The starting design is a nanobody modelled against a bacterial OmpA family protein. Every structure and outcome here is a computational prediction, not a measurement.

Target: MELGLAGAKLTSSEIYTQLKASGHVSIYGIYFDFDKADIKPESEPTLREIAKFLKENPHIKLYVVGHTDNVGKLEYNMELSRRRAEAVVRELTEKYGISKDRLRAFGVGPLAPVSSNSTEEGRAKNRRVELVEQ

Starting nanobody: QVKLEESGGGLVQAGGSLRLSCAASGRTDLILAVGWFRQTPGKERELVAAIIFIGGRPHYADSVKGRFTISRDNAKSTVYLQMNSLKPEDTAVYYCAANDKRTSTLYWGPGTQVTVSS

Predicted starting complex, target first:
Amino acid sequence: MELGLAGAKLTSSEIYTQLKASGHVSIYGIYFDFDKADIKPESEPTLREIAKFLKENPHIKLYVVGHTDNVGKLEYNMELSRRRAEAVVRELTEKYGISKDRLRAFGVGPLAPVSSNSTEEGRAKNRRVELVEQ
Amino acid sequence: QVKLEESGGGLVQAGGSLRLSCAASGRTDLILAVGWFRQTPGKERELVAAIIFIGGRPHYADSVKGRFTISRDNAKSTVYLQMNSLKPEDTAVYYCAANDKRTSTLYWGPGTQVTVSS
Repeated sequence: MELGLAGAKLTSSEIYTQLKASGHVSIYGIYFDFDKADIKPESEPTLREIAKFLKENPHIKLYVVGHTDNVGKLEYNMELSRRRAEAVVRELTEKYGISKDRLRAFGVGPLAPVSSNSTEEGRAKNRRVELVEQ
Repeated sequence: QVKLEESGGGLVQAGGSLRLSCAASGRTDLILAVGWFRQTPGKERELVAAIIFIGGRPHYADSVKGRFTISRDNAKSTVYLQMNSLKPEDTAVYYCAANDKRTSTLYWGPGTQVTVSS
């Protein structure tokens, strides 16, 4: 399922600002097909900005946390979210040269909704990758 | 492995309060998140509240926002659910679940009954 979120383009400066203000930032510009953990090419602009942020801030370490909506089995979504987060870490380390020791991947499935799962709009907001400062 | 045990359930009048506890033992260093779920007969378990240890932010179902509060005591490896302004609709078996940060495996407690009378 592709997810596009209206709003300002995500930049390395915006990532810095949100991480320093609250310790986390939700990322909506990383795309996966339904039931897949492979990162779609449309995600490259967002991944570049994350990599730029990490290169500009060499002492920052991040958790990369996968989230789903509540559709489907709980245990399956726990695993899918973990695999998606792992794919993001793998892309950043292998394609963009970020050190592996700066990134840890986790999945929490539908356990941390930011919006109601009773509407598609809310479910779309819950389907996200989150960066959390270590 | 992680073992979870709920306590604090019981019978309460509508408008009353209960505090549920989810005590964790074993490899509690592996817990990434704890969630409270509830289940009524014939329905699937629904998420009520959760706390993700990374970042420490609580999350709530719409039906309980403003009435329930989830909190954590790291020293006791215990997560609490304070349930205020209880309604008959809150009657259910309440389960805590914790995920293993390495594998995303969920561990479940045995559940505790909450019954809210009118």

Residues are numbered sequentially along each chain, not by an antibody scheme. The nanobody's CDR3 lies along a target helix carrying L74, E75 and M78, and reaches the strand residues F106 and G107. CDR2 meets the target's strands at H24, Y63, F106, E130 and V132, and a loop running from V108 to S116. Framework residues rest on the target's L74, L111 and P113. All mutations are in the nanobody, and each candidate is compared with the parent sequence, the best design up to that point.

What does T103M do in CDR3?

Prediction: It ranks far lower. The threonine only grazes the target's E79 and R82, and with methionine the model cannot place the nanobody reliably. The longer side chain may not fit beside this helix.

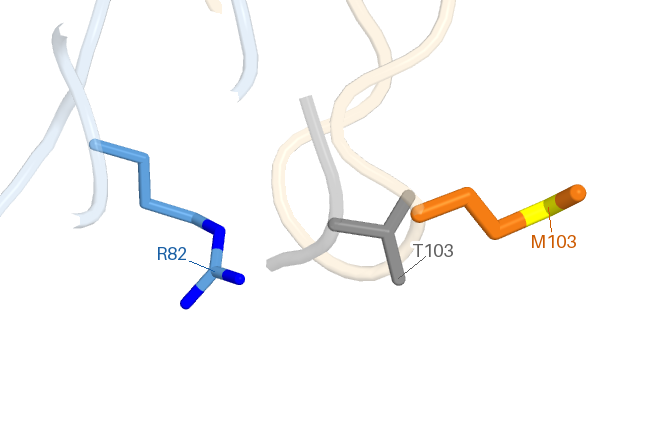
T103M beside the target's R82, with the old side chain gray, the new one orange and target residues blue. Only one of the repeated predictions is pictured each time, with dashes for its possible hydrogen bonds; the text goes by what most predictions agree on, which may be fewer bonds.

How does H59L fare in CDR2?

Prediction: The mutation is predicted to be strongly deleterious. Histidine lies against the target's A112 and hydrogen-bonds to the backbone of P113. Leucine has no polar group to offer that loop, and no dependable binding mode emerges.

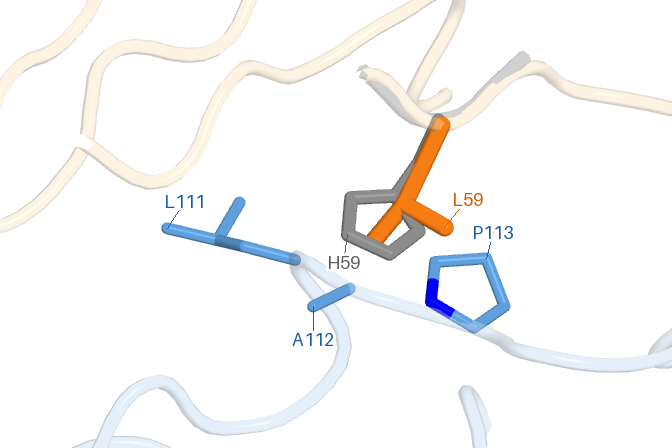
H59L with the target's L111, A112 and P113.

What follows from T105A in CDR3?

Prediction: The candidate ranks higher and becomes the parent sequence. Neither side chain touches the target consistently, so the contacts do not explain the gain.

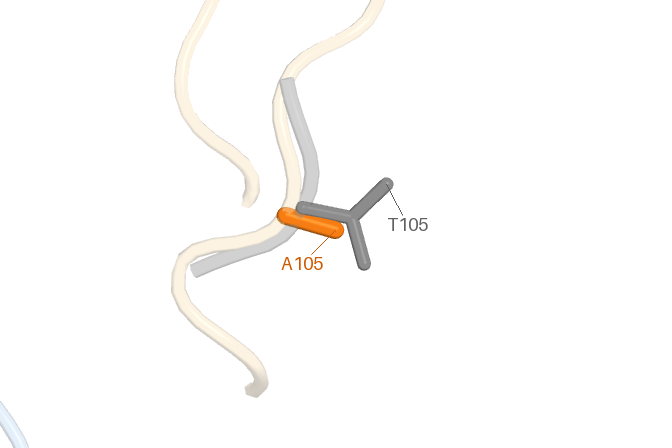
T105A, with no target residue near enough to draw.

What happens with K101N in CDR3?

Prediction: Predicted affinity falls sharply. The lysine rests on the target's F106, close to the positively charged R104. Asparagine removes that pairing of like charges and still touches F106, so the contacts give no clear reason for the loss.

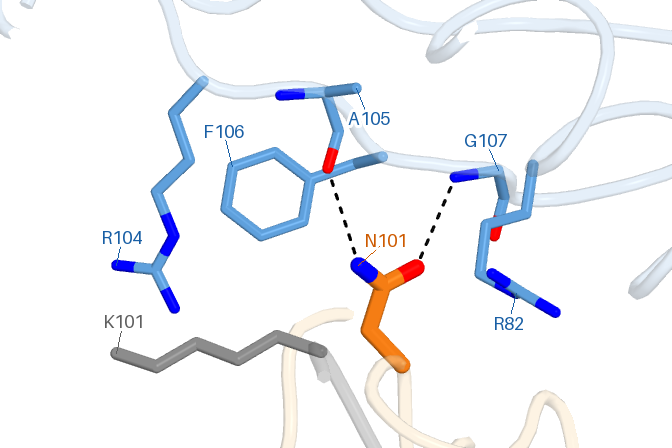
K101N with the target's R82, R104, F106 and G107.

How does the model judge L106D in CDR3?

Prediction: It scores far below the parent sequence. Leucine nestles against the target's L74 and M78, whereas the aspartate candidate has no reliable placement. Burying a charge on this hydrophobic helix face is probably costly.

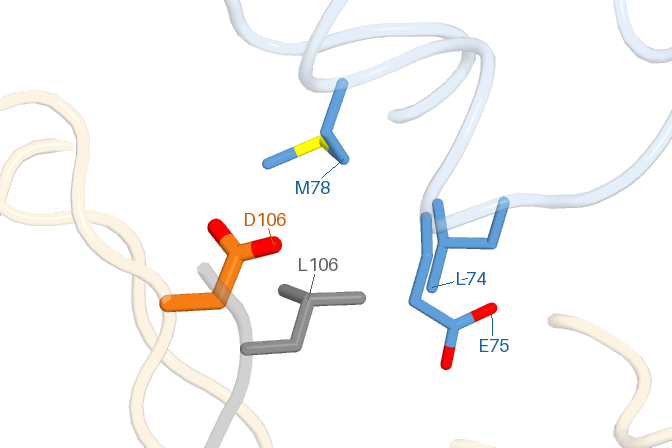
L106D with the target's L74, E75 and M78.

What is the effect of S104A in CDR3?

Prediction: The candidate is less likely to bind, by the model. Serine touches the target's M78 and R82, while alanine touches M78 and E79. The lost hydroxyl or the shift along the helix may matter in this parent sequence.

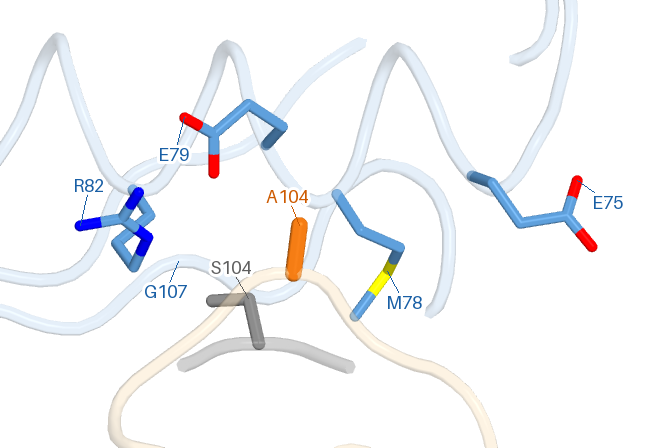
S104A with the target's M78, E79, R82 and G107.

Where does K101L rank?

Prediction: Far lower. Leucine keeps the contact with the target's F106, and the nanobody's I54 and R57 gain contacts with the target's V132 and H24. Since both a polar and a hydrophobic replacement fare badly, lysine's length or charge may serve a role these contacts do not reveal.

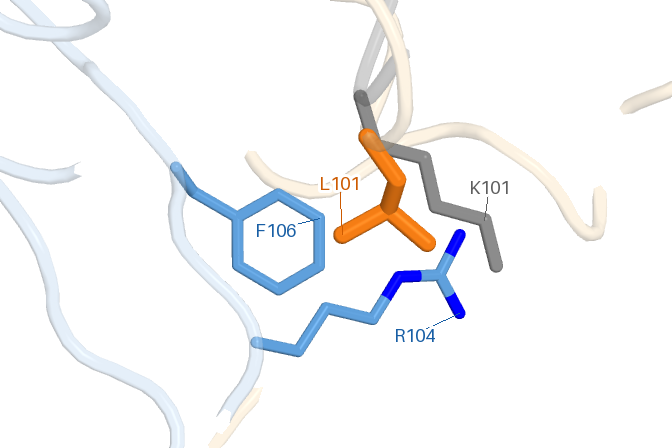
K101L with the target's R104 and F106.

What does N99A+R102D+S104A do to CDR3?

Prediction: The combination is predicted to be beneficial, and all three mutations are carried forward. The nanobody's R102 barely reaches the target's R82, but D102 forms a salt bridge with the target's R104, and the nanobody's K101 is no longer close to that arginine. A99 gives up asparagine's hydrogen bond to the target's G107 backbone and only brushes M78 and L111. The nanobody's A104 keeps serine's contacts with M78 and R82. Better charge pairing is a plausible cause, though no mutation can be credited alone.

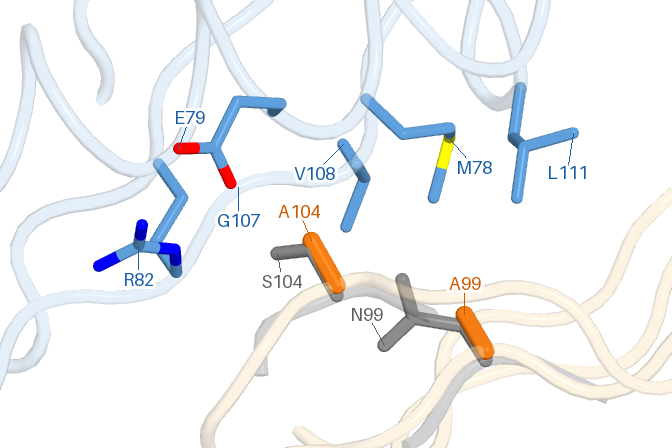
S104A and N99A with the target's M78, R82, G107 and L111.

What if A104S restores the serine?

Prediction: It ranks about level, so alanine stays. Serine retains the contacts with the target's M78 and R82 and adds a hydrogen bond to the G107 backbone, to no evident benefit. The preceding gain therefore probably comes from N99A, R102D or both.

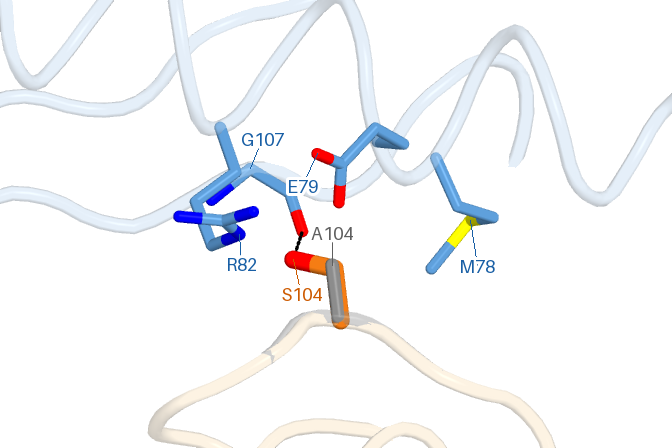
A104S with the target's M78, E79, R82 and G107.

How does L106H compare?

Prediction: Predicted affinity drops steeply. Leucine covers the target's L74, E75 and M78, but histidine keeps only E75, and the nanobody's T103 loses its backbone hydrogen bond to the target's R82. As with aspartate, a more polar side chain seems a poor match for this patch.

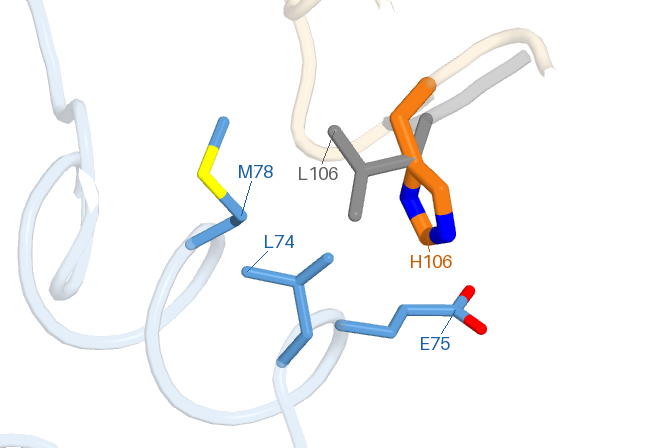
L106H with the target's L74, E75 and M78.

What comes of L32K+R57Y+A104K, spread across the three CDRs?

Prediction: The candidate ranks far lower, and the model finds no convincing complex. In the parent sequence, L32 rests on the target's F106 and V108, R57 lies on H24 and forms a salt bridge with E130, and A104 sits against M78 and R82. The mutations put lysines at hydrophobic contacts and remove the charge paired with E130, and any of them could be responsible.

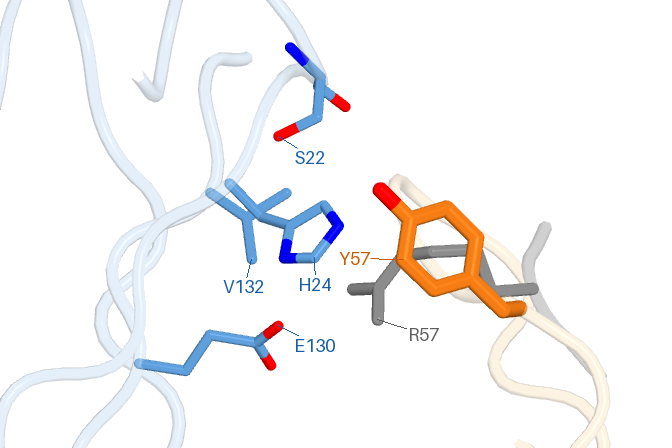
R57Y laid onto the parent sequence's pose, with the target's S22, H24, E130 and V132.

What does A99V change in CDR3?

Prediction: It is predicted to be neutral, and alanine is kept. Valine turns light touches on the target's M78 and L111 into firmer packing on M78. There appears to be room here, but little reward for filling it.

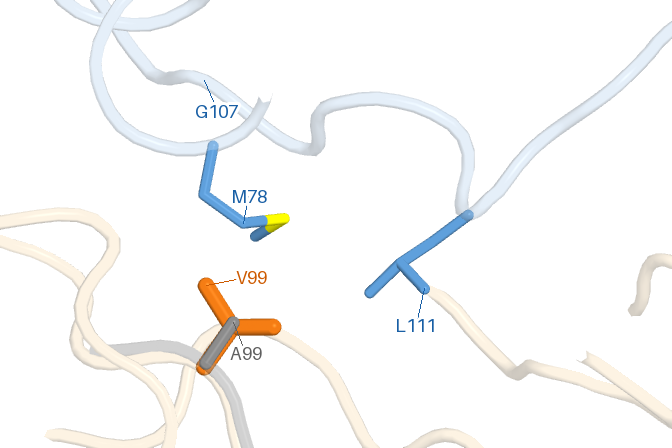
A99V with the target's M78, G107 and L111.

How does H59L fare in the current parent sequence?

Prediction: It again scores far below its parent. Histidine touches the target's A112, and leucine touches both A112 and P113, but the nanobody's A50 loses contact with the target's L111. This parent shows no hydrogen bond from H59, so that bond cannot explain both results. Histidine's flat ring may simply seat CDR2 better against the loop.

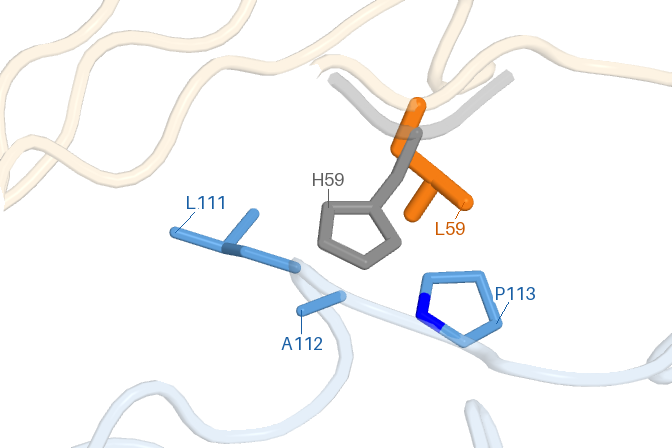
H59L with the target's L111, A112 and P113.

What happens with I54N in CDR2?

Prediction: The model finds it less likely to bind. Isoleucine lies against the target's Y63 and F106, while asparagine keeps only Y63. These aromatic rings probably favor a hydrophobic partner.

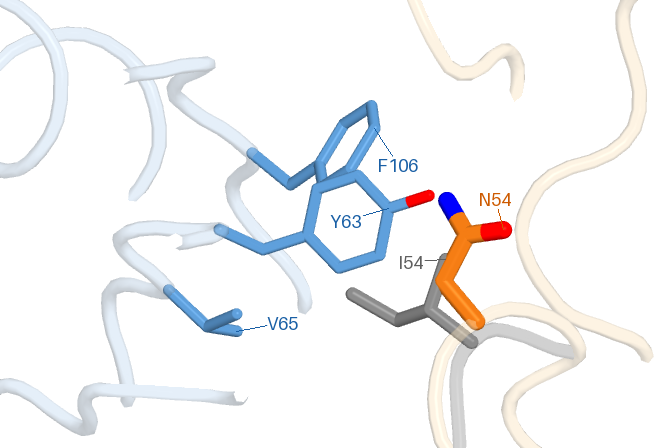
I54N with the target's Y63, V65 and F106.

What is the outcome of A33K+H59L+D102N?

Prediction: The combination is predicted to be strongly deleterious, with no trustworthy placement on the target. In CDR1, lysine replaces an alanine that grazes the target's L111. H59L alters the contact with A112, and D102N removes the charge paired with the target's R104. H59L alone causes a large drop, so this says little about the other two.

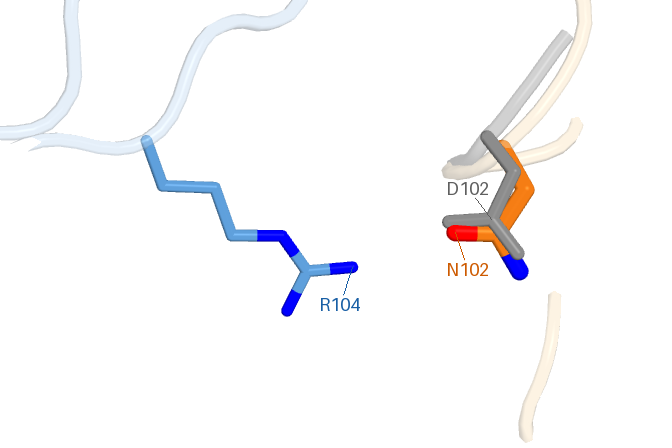
D102N laid onto the parent sequence's pose, with the target's R104.

What does I52D do in CDR2?

Prediction: Predicted affinity falls. Isoleucine packs against the target's V108 and A112, whereas aspartate only skims A112. The nanobody's I54 picks up the target's V132, apparently too little to offset a charge beside this nonpolar loop.

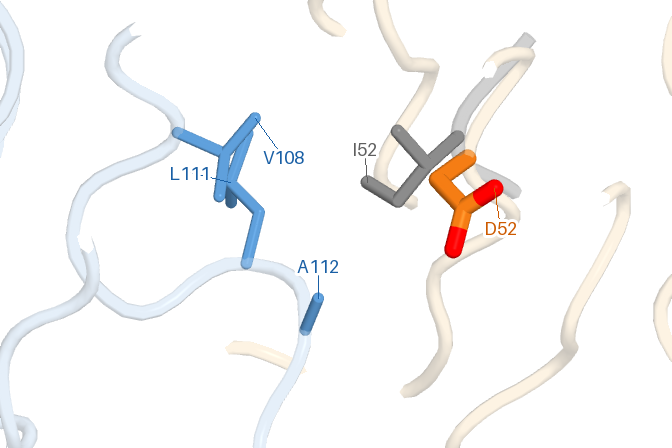
I52D with the target's V108, L111 and A112.

How does G55D fare in CDR2?

Prediction: It ranks higher and is carried forward. Glycine makes no lasting contact, and aspartate sits near the target's E130, a like charge that would normally repel it. The contacts do not account for the improvement.

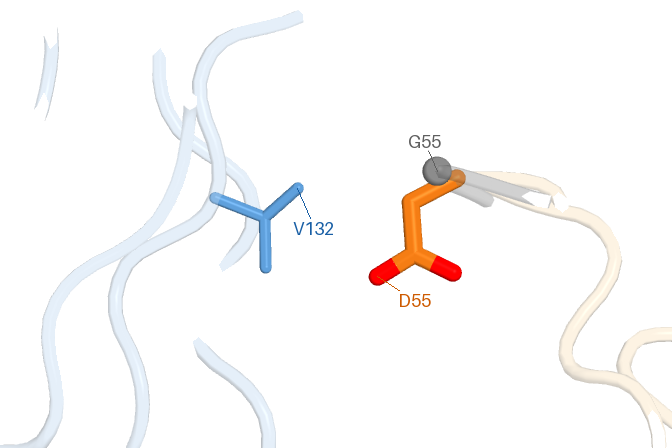
G55D with the target's V132.

The best design overall carries G55D+N99A+R102D+S104A+T105A. It ranks far higher than the starting design, and its interface is predicted with confidence.

Final nanobody: QVKLEESGGGLVQAGGSLRLSCAASGRTDLILAVGWFRQTPGKERELVAAIIFIDGRPHYADSVKGRFTISRDNAKSTVYLQMNSLKPEDTAVYYCAAADKDTAALYWGPGTQVTVSS

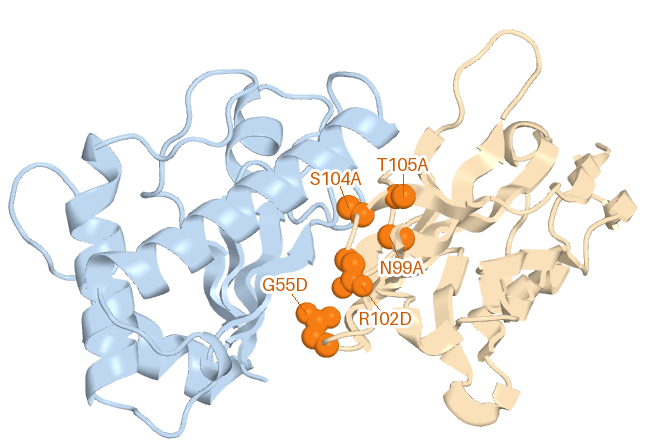
The final complex, with the target pale blue, the nanobody pale orange and the side chains that differ from the start as orange spheres.

The predictions favor a binder that covers this target's hydrophobic patches with nonpolar side chains: L106 on the helix at L74 and M78, I54 on Y63 and F106, and I52 on the loop around A112. The nanobody's L32, on the target's F106 and V108, and its framework residues F37, L47 and W108 extend this cover, though none is tested alone. The model also strongly prefers the nanobody's H59 beside the target's loop and its K101 on the target's F106.

Salt bridges join the nanobody's R57 to the target's E130 and its D102 to the target's R104, but their separate contributions are unknown. Small side chains suffice at nanobody positions 99 and 104, while A105 and D55 are favored for unclear reasons. The predictions argue against polar or charged replacements at nanobody positions 52, 54 and 106, methionine at 103, leucine at 59, and asparagine or leucine at 101.